# Nanobody design against a DUF5050 domain-containing protein: a residue-by-residue review

The target is a DUF5050 domain-containing protein from a Dehalococcoidia bacterium; the sequence used may be one domain of it.

Target sequence: MNADGTGVVNLTNHPETDFFPSWSADSKKLAFVSQRDGNREIYVMNADGSKQTRLTNNDSSDEWPAWSSDGQHIAFTSRRDGNEEIYMMSPDGSNQTNLTNHPADDSYADWSPKSEGGNS

The binder is a nanobody of 119 residues, numbered sequentially along the chain.

Starting binder sequence: QVKLQESGGGLVQPGGSLRLSCASSVPVSSALITGWYRQAPGKQRELVAGILDSGHPLYADSVKGRFTISRDDAKNTVFLQMNSLTTEDTAVYYCNAIYSLPGSLPSYWGQGTQVTVSS

This is the structural model for those sequences.
């Protein structure tokens, strides 16, 4: 897999629209950028190219996906809030969170799931 | 509590280079992502670069090819090598670290270091 995205073409068959690949640490999943649906969004697929699934859906560009080491998060850059910022999401596309403006919450123990779940 | 300390800022001429350091009071490899952000007067804070716990870097488009983020786990430090600087890079640069704990993503910021690019 090349940093310029040339290796992803062999798996997705969308050469002019797919780039910026990032493999999960276990090598079972590949996150990548595609503009097959009009604008740059993050997709994921299996290592063999199957189950290509769109993870992000907005009017701005989402780019440069990268997996956390345990495979539980995908970081990416997004302009959805006007400025280019780092977002984080679950591998299925849920819980997309702007990390640039994410508040420090080590003082917010009461929103922890074990404390009744009122805000969780 | 995580403490982050930036250093390496200063005055530099256009075309010059600087290397910023972000020293962490805890292992930098334990952060889900450590990043550099910057804020120029009258502008919103913006991404410069980030590095995941996996070592994978992320860059804003405006700095790709000129800036390099890296991590030295033995020194508990994240670096930003800034080359080919222009006046548009003048800002206060902040280090940020995000951790993944059960049910939360605690976030920590350094105090910032000034970078001024001026002839």
């Amino acid at each position: 897999m090349n940093a310029d995205g040339t290796g992803v073409v062999n798996l997705t068959n969308h050469p002019e629209t797919d780039f910026f690949p990032s493999w999960s640490a276990d090598s079972k999943k590949l996150a990548f950028v595609s503009q097959r649906d009009g604008n740059r969004e993050i997709y994921v697929m299996n290592a063999d190219g199957s189950k290509q699934t769109r993870l992000t859906n907005n009017d701005s560009s989402d780019e440069w996906p990268a997996w956390s080491s345990d495979g539980q998060h995908i970081a990416f850059t997004s302009r959805r809030d006007g400025n280019e910022e780092i977002y984080m999401m679950s591998p299925d596309g849920s819980n997309q969170t702007n990390l640039t403006n994410h508040p420090a919450d080590d003082s917010y123990a009461d929103w922890s799931p074990k404390s009744e779940g009122g805000n969780s | 509590q995580v403490k982050l300390q930036e250093s390496g800022g200063g005055l530099v001429q256009p075309g010059g280079s600087l290397r910023l350091s972000c020293a962490s009071s805890v292992p930098v490899s334990s952060a889900l992502i450590t990043g550099w952000y910057r804020q120029a007067p009258g502008k919103q804070r913006e991404l410069v670069a980030g590095i995941l716990d996996s070592g994978h870097p992320l860059y804003a488009d405006s700095v790709k090819g000129r800036f390099t983020i890296s991590r030295d786990d033995a020194k508990n430090t994240v670096f930003l090598q800034m080359n080919s600087l222009t006046t548009e890079d003048t800002a206060v640069y902040y280090c940020n670290a995000i951790y993944s704990l059960p049910g939360s993503l605690p976030s920590y910021w350094g105090q910032g270091t000034q970078v001024t690019v001026s002839s």

The site on the target is mixed. Strand residues Ala75, Phe76, Thr77, Glu85, Ile86 and Met88 offer a largely nonpolar surface. Around it lie loops with Trp64, Ala66, Trp67, Ser68, Ser69, His73, Arg79, Glu84 and Leu99 to His102, and a short helical stretch with Ala104 and Asp105.

In the starting model, binder CDR1 placed Leu32 against target His73 and Met88, and Ile33 against Ile86. In CDR2, Leu52 and Leu58 covered nonpolar target residues, while Asp53 and Ser54 met the serine loop. Ile98 in CDR3 rested on Leu99, and framework Asp61 formed a salt bridge with Arg79.

All structures and effects here are computed: each effect comes from a structure prediction model's rating of the interface, and no experiment has confirmed any of them.

Each step below was compared with the template, meaning the best design up to that point.

## p.Leu32Trp

This CDR1 substitution was expected to give a much weaker binder, so the template stayed as it was. Leu32 had packed against target His73 and Met88; the model could not place Trp32 reliably. Tryptophan is also nonpolar but far larger, so the likely problem is size.

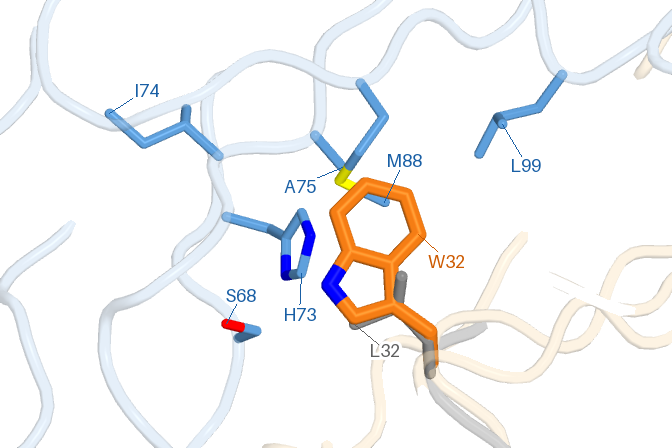
Close-up of p.Leu32Trp near target residues His73, Met88 and Leu99, with the old side chain in gray, the new one in orange and the target's residues in blue. The close-ups each come from a single predicted structure, whose polar contacts are dashed; the description keeps to bonds found in a majority of the models.

## p.Asp53Gly + p.Leu105Gly

Together, these substitutions in CDR2 and CDR3 were expected to reduce affinity, and the template was kept. Asp53 had packed on target Ser68 and Ser69 and hydrogen-bonded to Ser69, including its backbone. Leu105 had only grazed His102. Neither glycine was placed with confidence. Losing the aspartate's polar side chain probably mattered, but the pair does not separate the two effects.

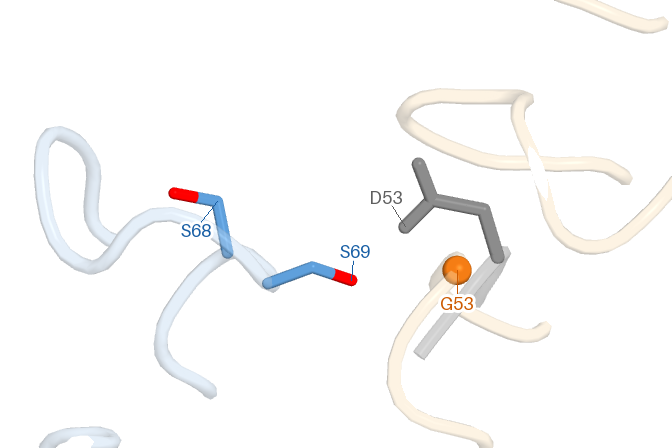
Close-up of p.Asp53Gly with target residues Ser68 and Ser69.

## p.Tyr108Arg

This CDR3 substitution was expected to leave affinity about level, and it was not carried forward. Tyr108 had sat at the margin of the interface, near target Asp106. After a shift in the pose, Arg108 lay loosely near target Asp110 and Trp111, while binder Leu101 gained packing on His73. A position with so little contact plausibly has little to lose.

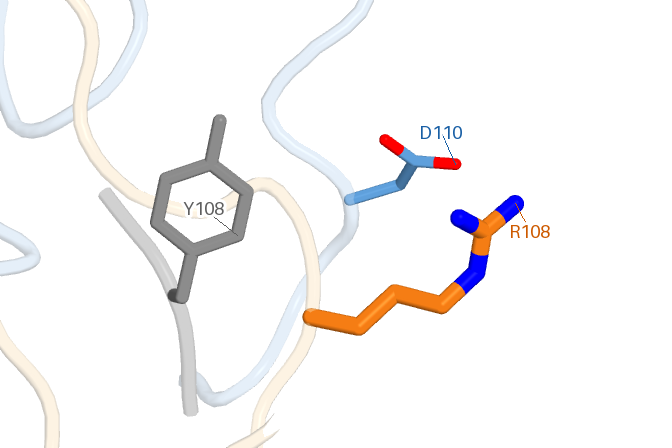
Close-up of p.Tyr108Arg with target residue Asp110.

## p.Ile33Val

This CDR1 substitution was rated nearly even with the template, which remained in place. Ile33 had packed on target Ile86. The slightly smaller Val33 made only light contact with Met88 and Leu99 in a shifted pose. Both side chains are nonpolar, which may be why the change was tolerated.

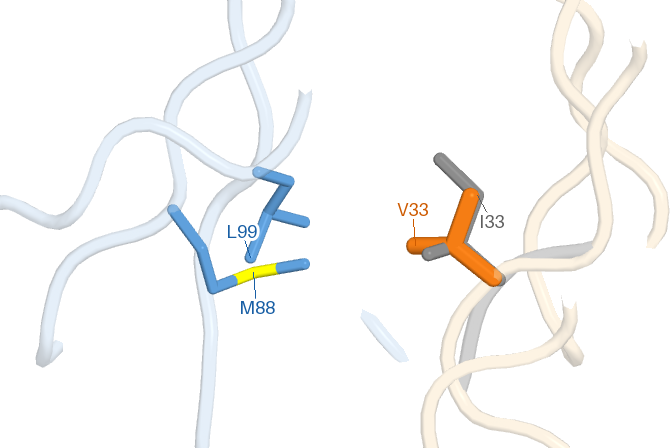
Close-up of p.Ile33Val with target residues Met88 and Leu99.

## p.Asn96Gly + p.Leu105His

The calculation saw no clear difference between this CDR3 pair and the template, so neither substitution was kept. Asn96 had brushed target Leu99, and Gly96 lost that touch. His105 packed on His102 and Ala104, and its backbone hydrogen-bonded to His102. The pose shifted too: binder Leu101 gained packing on His73, and Ser54 exchanged its packing on Ser69 for a hydrogen bond from its backbone. Gains and losses may have offset each other, though the pair cannot show how.

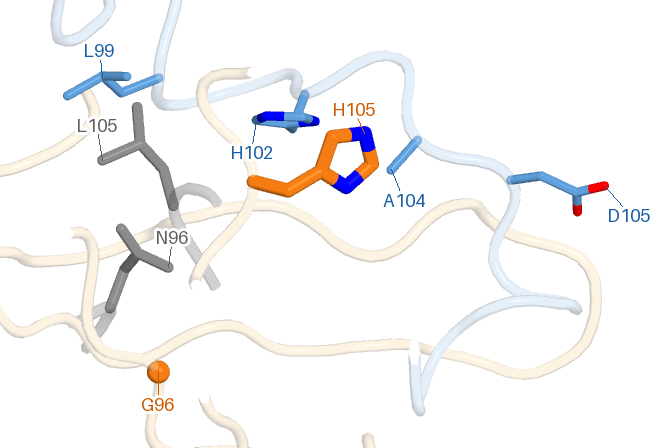
Close-up of p.Asn96Gly + p.Leu105His with target residues Leu99, His102, Ala104 and Asp105.

## p.Leu32Gly

Glycine at this CDR1 position was strongly disfavored by the calculation, and the template was unchanged. It removed the side chain that had packed on target His73 and Met88, and the model had no reliable placement for the new residue. The loss of nonpolar contact is the simplest inference.

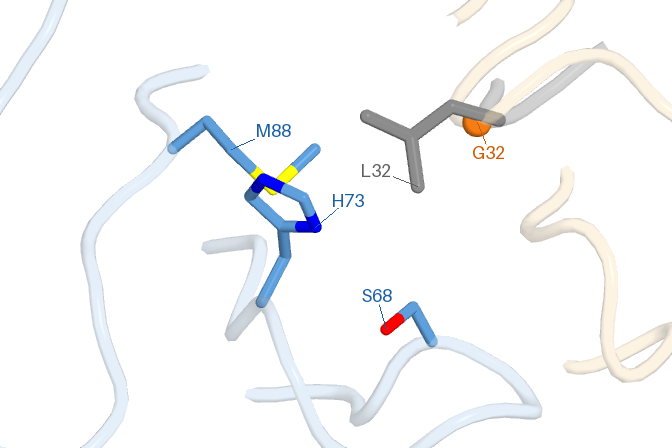
Close-up of p.Leu32Gly with target residues Ser68, His73 and Met88.

## p.Leu32Gly + p.Ser54Tyr

With tyrosine added in CDR2, the double variant was expected to be a much weaker binder than the template, which stood. Leu32 had packed on target His73 and Met88; Ser54 had hydrogen-bonded to the backbone of Trp67 and packed on Ser69. Neither new residue was confidently placed. Since p.Leu32Gly alone was also predicted to be very damaging, this step says little about Tyr54.

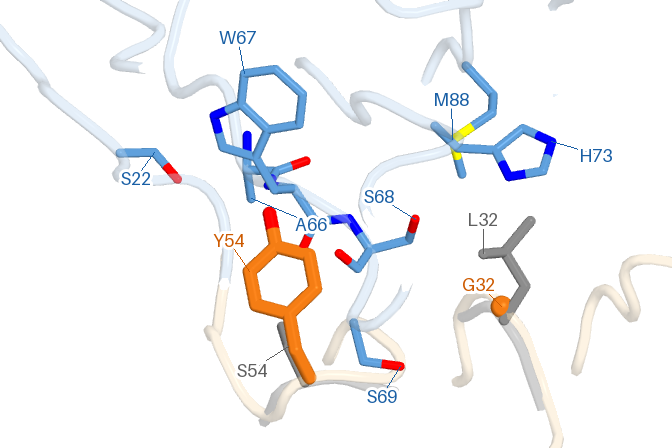
Close-up of p.Leu32Gly + p.Ser54Tyr with target residues Trp67, Ser68, Ser69, His73 and Met88.

## p.Ile98Leu

This CDR3 substitution was predicted to make no real difference, and Ile98 was retained. Ile98 had packed on target Leu99; Leu98 did the same and also reached His102. Ser54 again traded packing on Ser69 for a hydrogen bond from its own backbone. The two side chains are alike in size and polarity, which fits the even result.

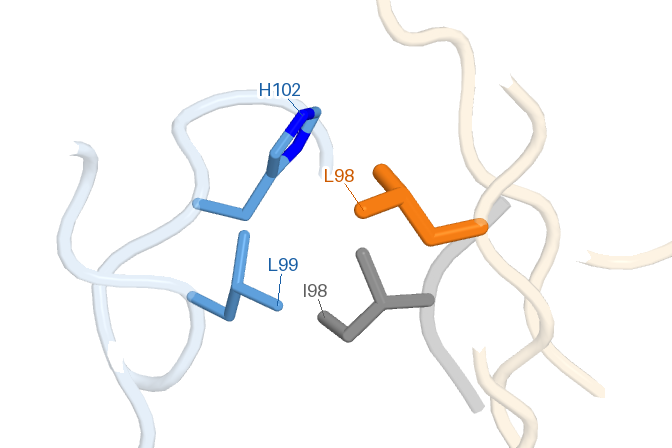
Close-up of p.Ile98Leu with target residues Leu99 and His102.

## p.Leu101Arg

This CDR3 substitution was expected to enhance affinity, and it became part of the template. Neither Leu101 nor Arg101 held a steady contact with the target, so the contacts do not explain the gain.

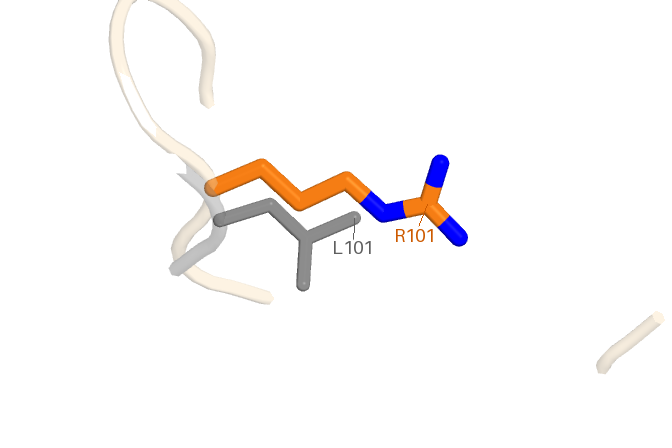
Close-up of p.Leu101Arg, where no target residue is close enough to be drawn.

## p.Leu32Asn + p.Leu58Met

Tested on the template carrying Arg101, this CDR1 and CDR2 pair was expected to be a weaker binder and was dropped. Leu32 had packed on target His73 and Met88, and Leu58 on Trp64, Ala75 and Ile86. Neither replacement settled into a dependable position. Polar asparagine probably suits the nonpolar contact at 32 poorly, but the share due to Met58 is unknown.

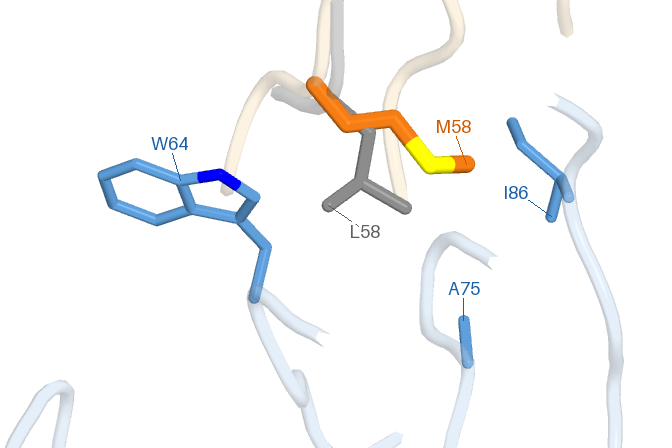
Close-up of p.Leu58Met with target residues Trp64, Ala75 and Ile86.

## p.Leu32Gly + p.Leu58Phe

This pair was expected to reduce affinity greatly, leaving the template in place. Both leucines' contacts, with target His73 and Met88 at 32 and with Trp64, Ala75 and Ile86 at 58, gave way to uncertain placements. Gly32 had already been predicted to be very harmful by itself, so Phe58 cannot be judged here.

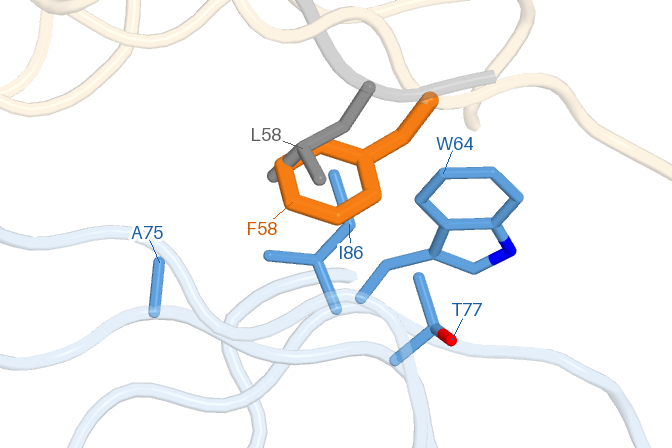
Close-up of p.Leu58Phe with target residues Trp64, Ala75, Thr77 and Ile86.

## p.Ser54Thr + p.Pro102Arg

This CDR2 and CDR3 pair was favored by the calculation, and both substitutions joined Arg101 in the template. Ser54 had hydrogen-bonded to the backbone of target Trp67. Thr54 instead packed on Ser68 and Ser69, where its extra methyl group may help. Residue 102 had no steady contact before or after, while binder Ser107 gained packing on His102. The pair leaves open which substitution brought the benefit.

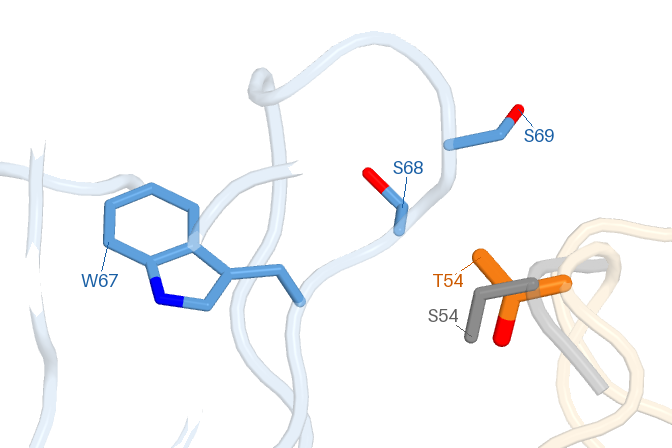
Close-up of p.Ser54Thr with target residues Trp67, Ser68 and Ser69.

## p.Ile98Arg

Arginine at this CDR3 position was expected to give a weaker binder, so Ile98 stayed. Ile98 had packed on target Leu99; Arg98 only skimmed Leu99, Pro103 and Asp105. The pose shifted, with new contacts for binder Ile33, Tyr37 and Arg45, but Tyr37 lost packing on Thr100, Leu47 on Glu85, and Asp61 its backbone hydrogen bond to Glu84. A charged side chain is probably a poor match for Leu99.

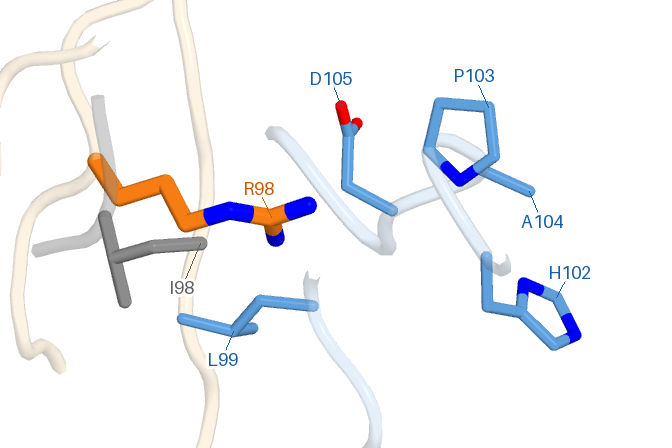
Close-up of p.Ile98Arg with target residues Leu99, His102, Pro103, Ala104 and Asp105.

## p.Leu58Trp

This CDR2 substitution was expected to give a stronger binder and entered the template. Leu58 had packed on target Trp64 and Ile86. Trp58 kept both, added Ala66, Ala75 and Thr77, and hydrogen-bonded to the backbone of Trp64. Its larger aromatic surface is the likely reason. Binder Ile33 also gained packing on Leu99 and Leu105 on His102, while Leu52 lost its packing on Ala75.

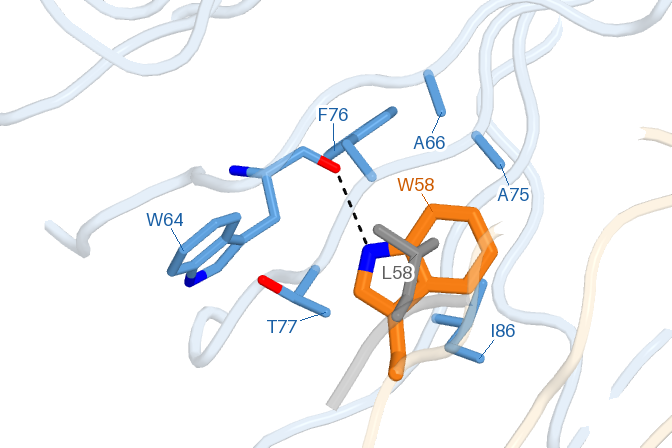
Close-up of p.Leu58Trp with target residues Trp64, Ala66, Ala75, Phe76, Thr77 and Ile86.

## p.Tyr59Ile

Next to the new Trp58, this CDR2 substitution was disfavored by the calculation, and Tyr59 was kept. Both Tyr59 and Ile59 lay only loosely near target Glu84, so direct contact does not account for the predicted loss. The pose shifted, however, and two CDR3 contacts with His102 disappeared: the backbone hydrogen bond from Leu105 and the packing of Ser107.

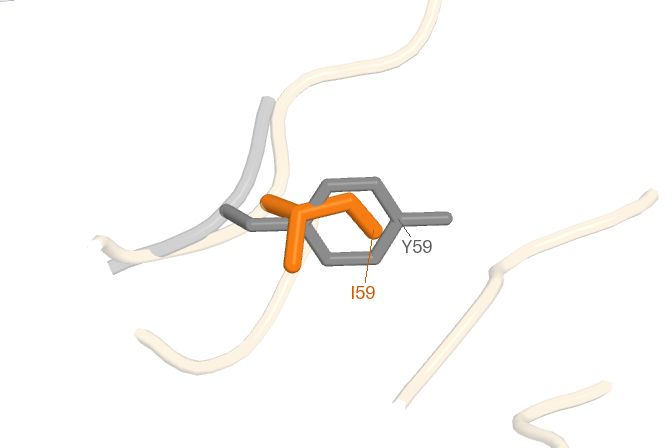
Close-up of p.Tyr59Ile, where no target residue is close enough to be drawn.

## p.Leu32Lys + p.Asp53Tyr

This CDR1 and CDR2 pair was expected to be a far weaker binder, and the template held. Leu32 had packed on target His73 and Met88, while Asp53 had packed on Ser68 and Ser69 and hydrogen-bonded to Ser69. Neither new side chain had a trustworthy position. A charge at 32 probably fits the nonpolar contact badly, but the effect of Tyr53 cannot be separated.

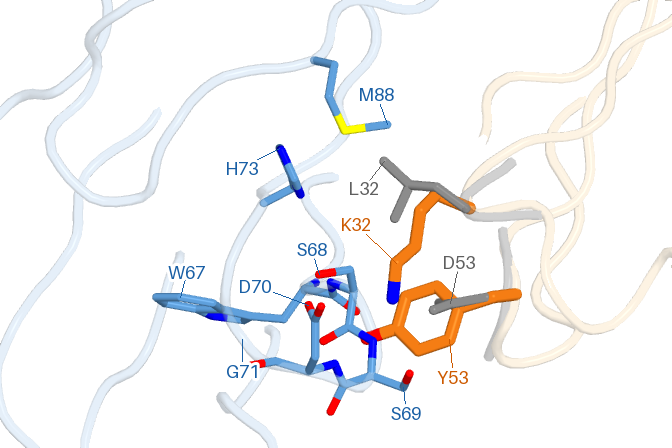
Close-up of p.Leu32Lys + p.Asp53Tyr with target residues Ser68, Ser69, His73 and Met88.

## p.Ser104Leu

This CDR3 substitution was expected to leave affinity essentially unchanged, and Ser104 remained. Ser104 had no steady contact, whereas Leu104 packed on the target's Tyr108. That added contact brought no predicted gain, and the contacts do not show why.

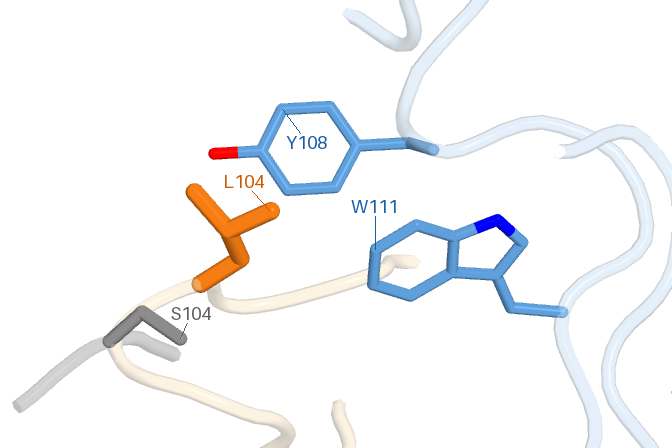
Close-up of p.Ser104Leu with target residues Tyr108 and Trp111.

## The final design

The best design combined p.Ser54Thr, p.Leu58Trp, p.Leu101Arg and p.Pro102Arg, and was expected to be a far stronger binder than the starting design. The model had moderate confidence in its interface.

Final binder sequence: QVKLQESGGGLVQPGGSLRLSCASSVPVSSALITGWYRQAPGKQRELVAGILDTGHPWYADSVKGRFTISRDDAKNTVFLQMNSLTTEDTAVYYCNAIYSRRGSLPSYWGQGTQVTVSS

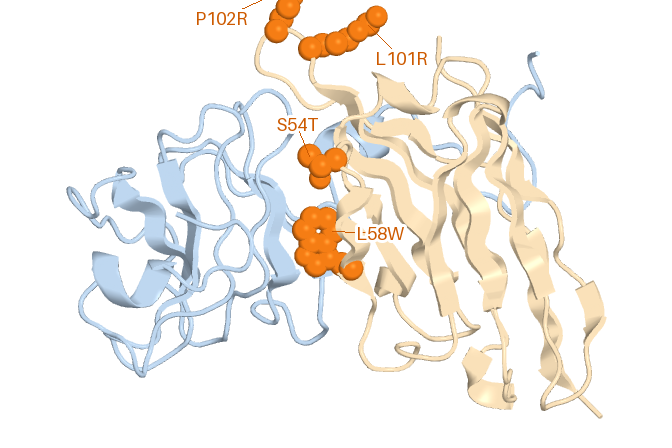
The whole final complex, with the target in pale blue, the binder in pale orange and the side chains that differ from the start as orange spheres.

## What this target wants from a binder

The predictions favor a nonpolar core with a polar rim. At binder position 32, they favor leucine against target His73 and Met88: tryptophan and glycine were each strongly disfavored alone, and asparagine and lysine appeared only in disfavored pairs. Position 58 favors a broad aromatic side chain, tryptophan, over target Trp64, Ala75 and Ile86. Methionine and phenylalanine there were never tested apart from changes at 32.

Position 98 favors a nonpolar side chain against target Leu99: isoleucine and leucine were rated alike, and arginine was disfavored. Position 33 accepted either isoleucine or valine.

At the target's serine loop, keeping Asp53 is the cautious choice, since both replacements came in disfavored pairs. Threonine at 54 is promising, though its benefit was not separated from that of Arg102. Arg101 was favored alone, without a contact to explain it. The predictions also favor keeping Tyr59, despite its slight contact with the target.

What to avoid, on these predictions, is a bulky, missing or polar side chain at 32, or a charge at 98. Extra contact at the edge, as with Leu104, is no assurance of a gain. The salt bridge between binder Asp61 and target Arg79 was never tested by substitution, so its importance remains open.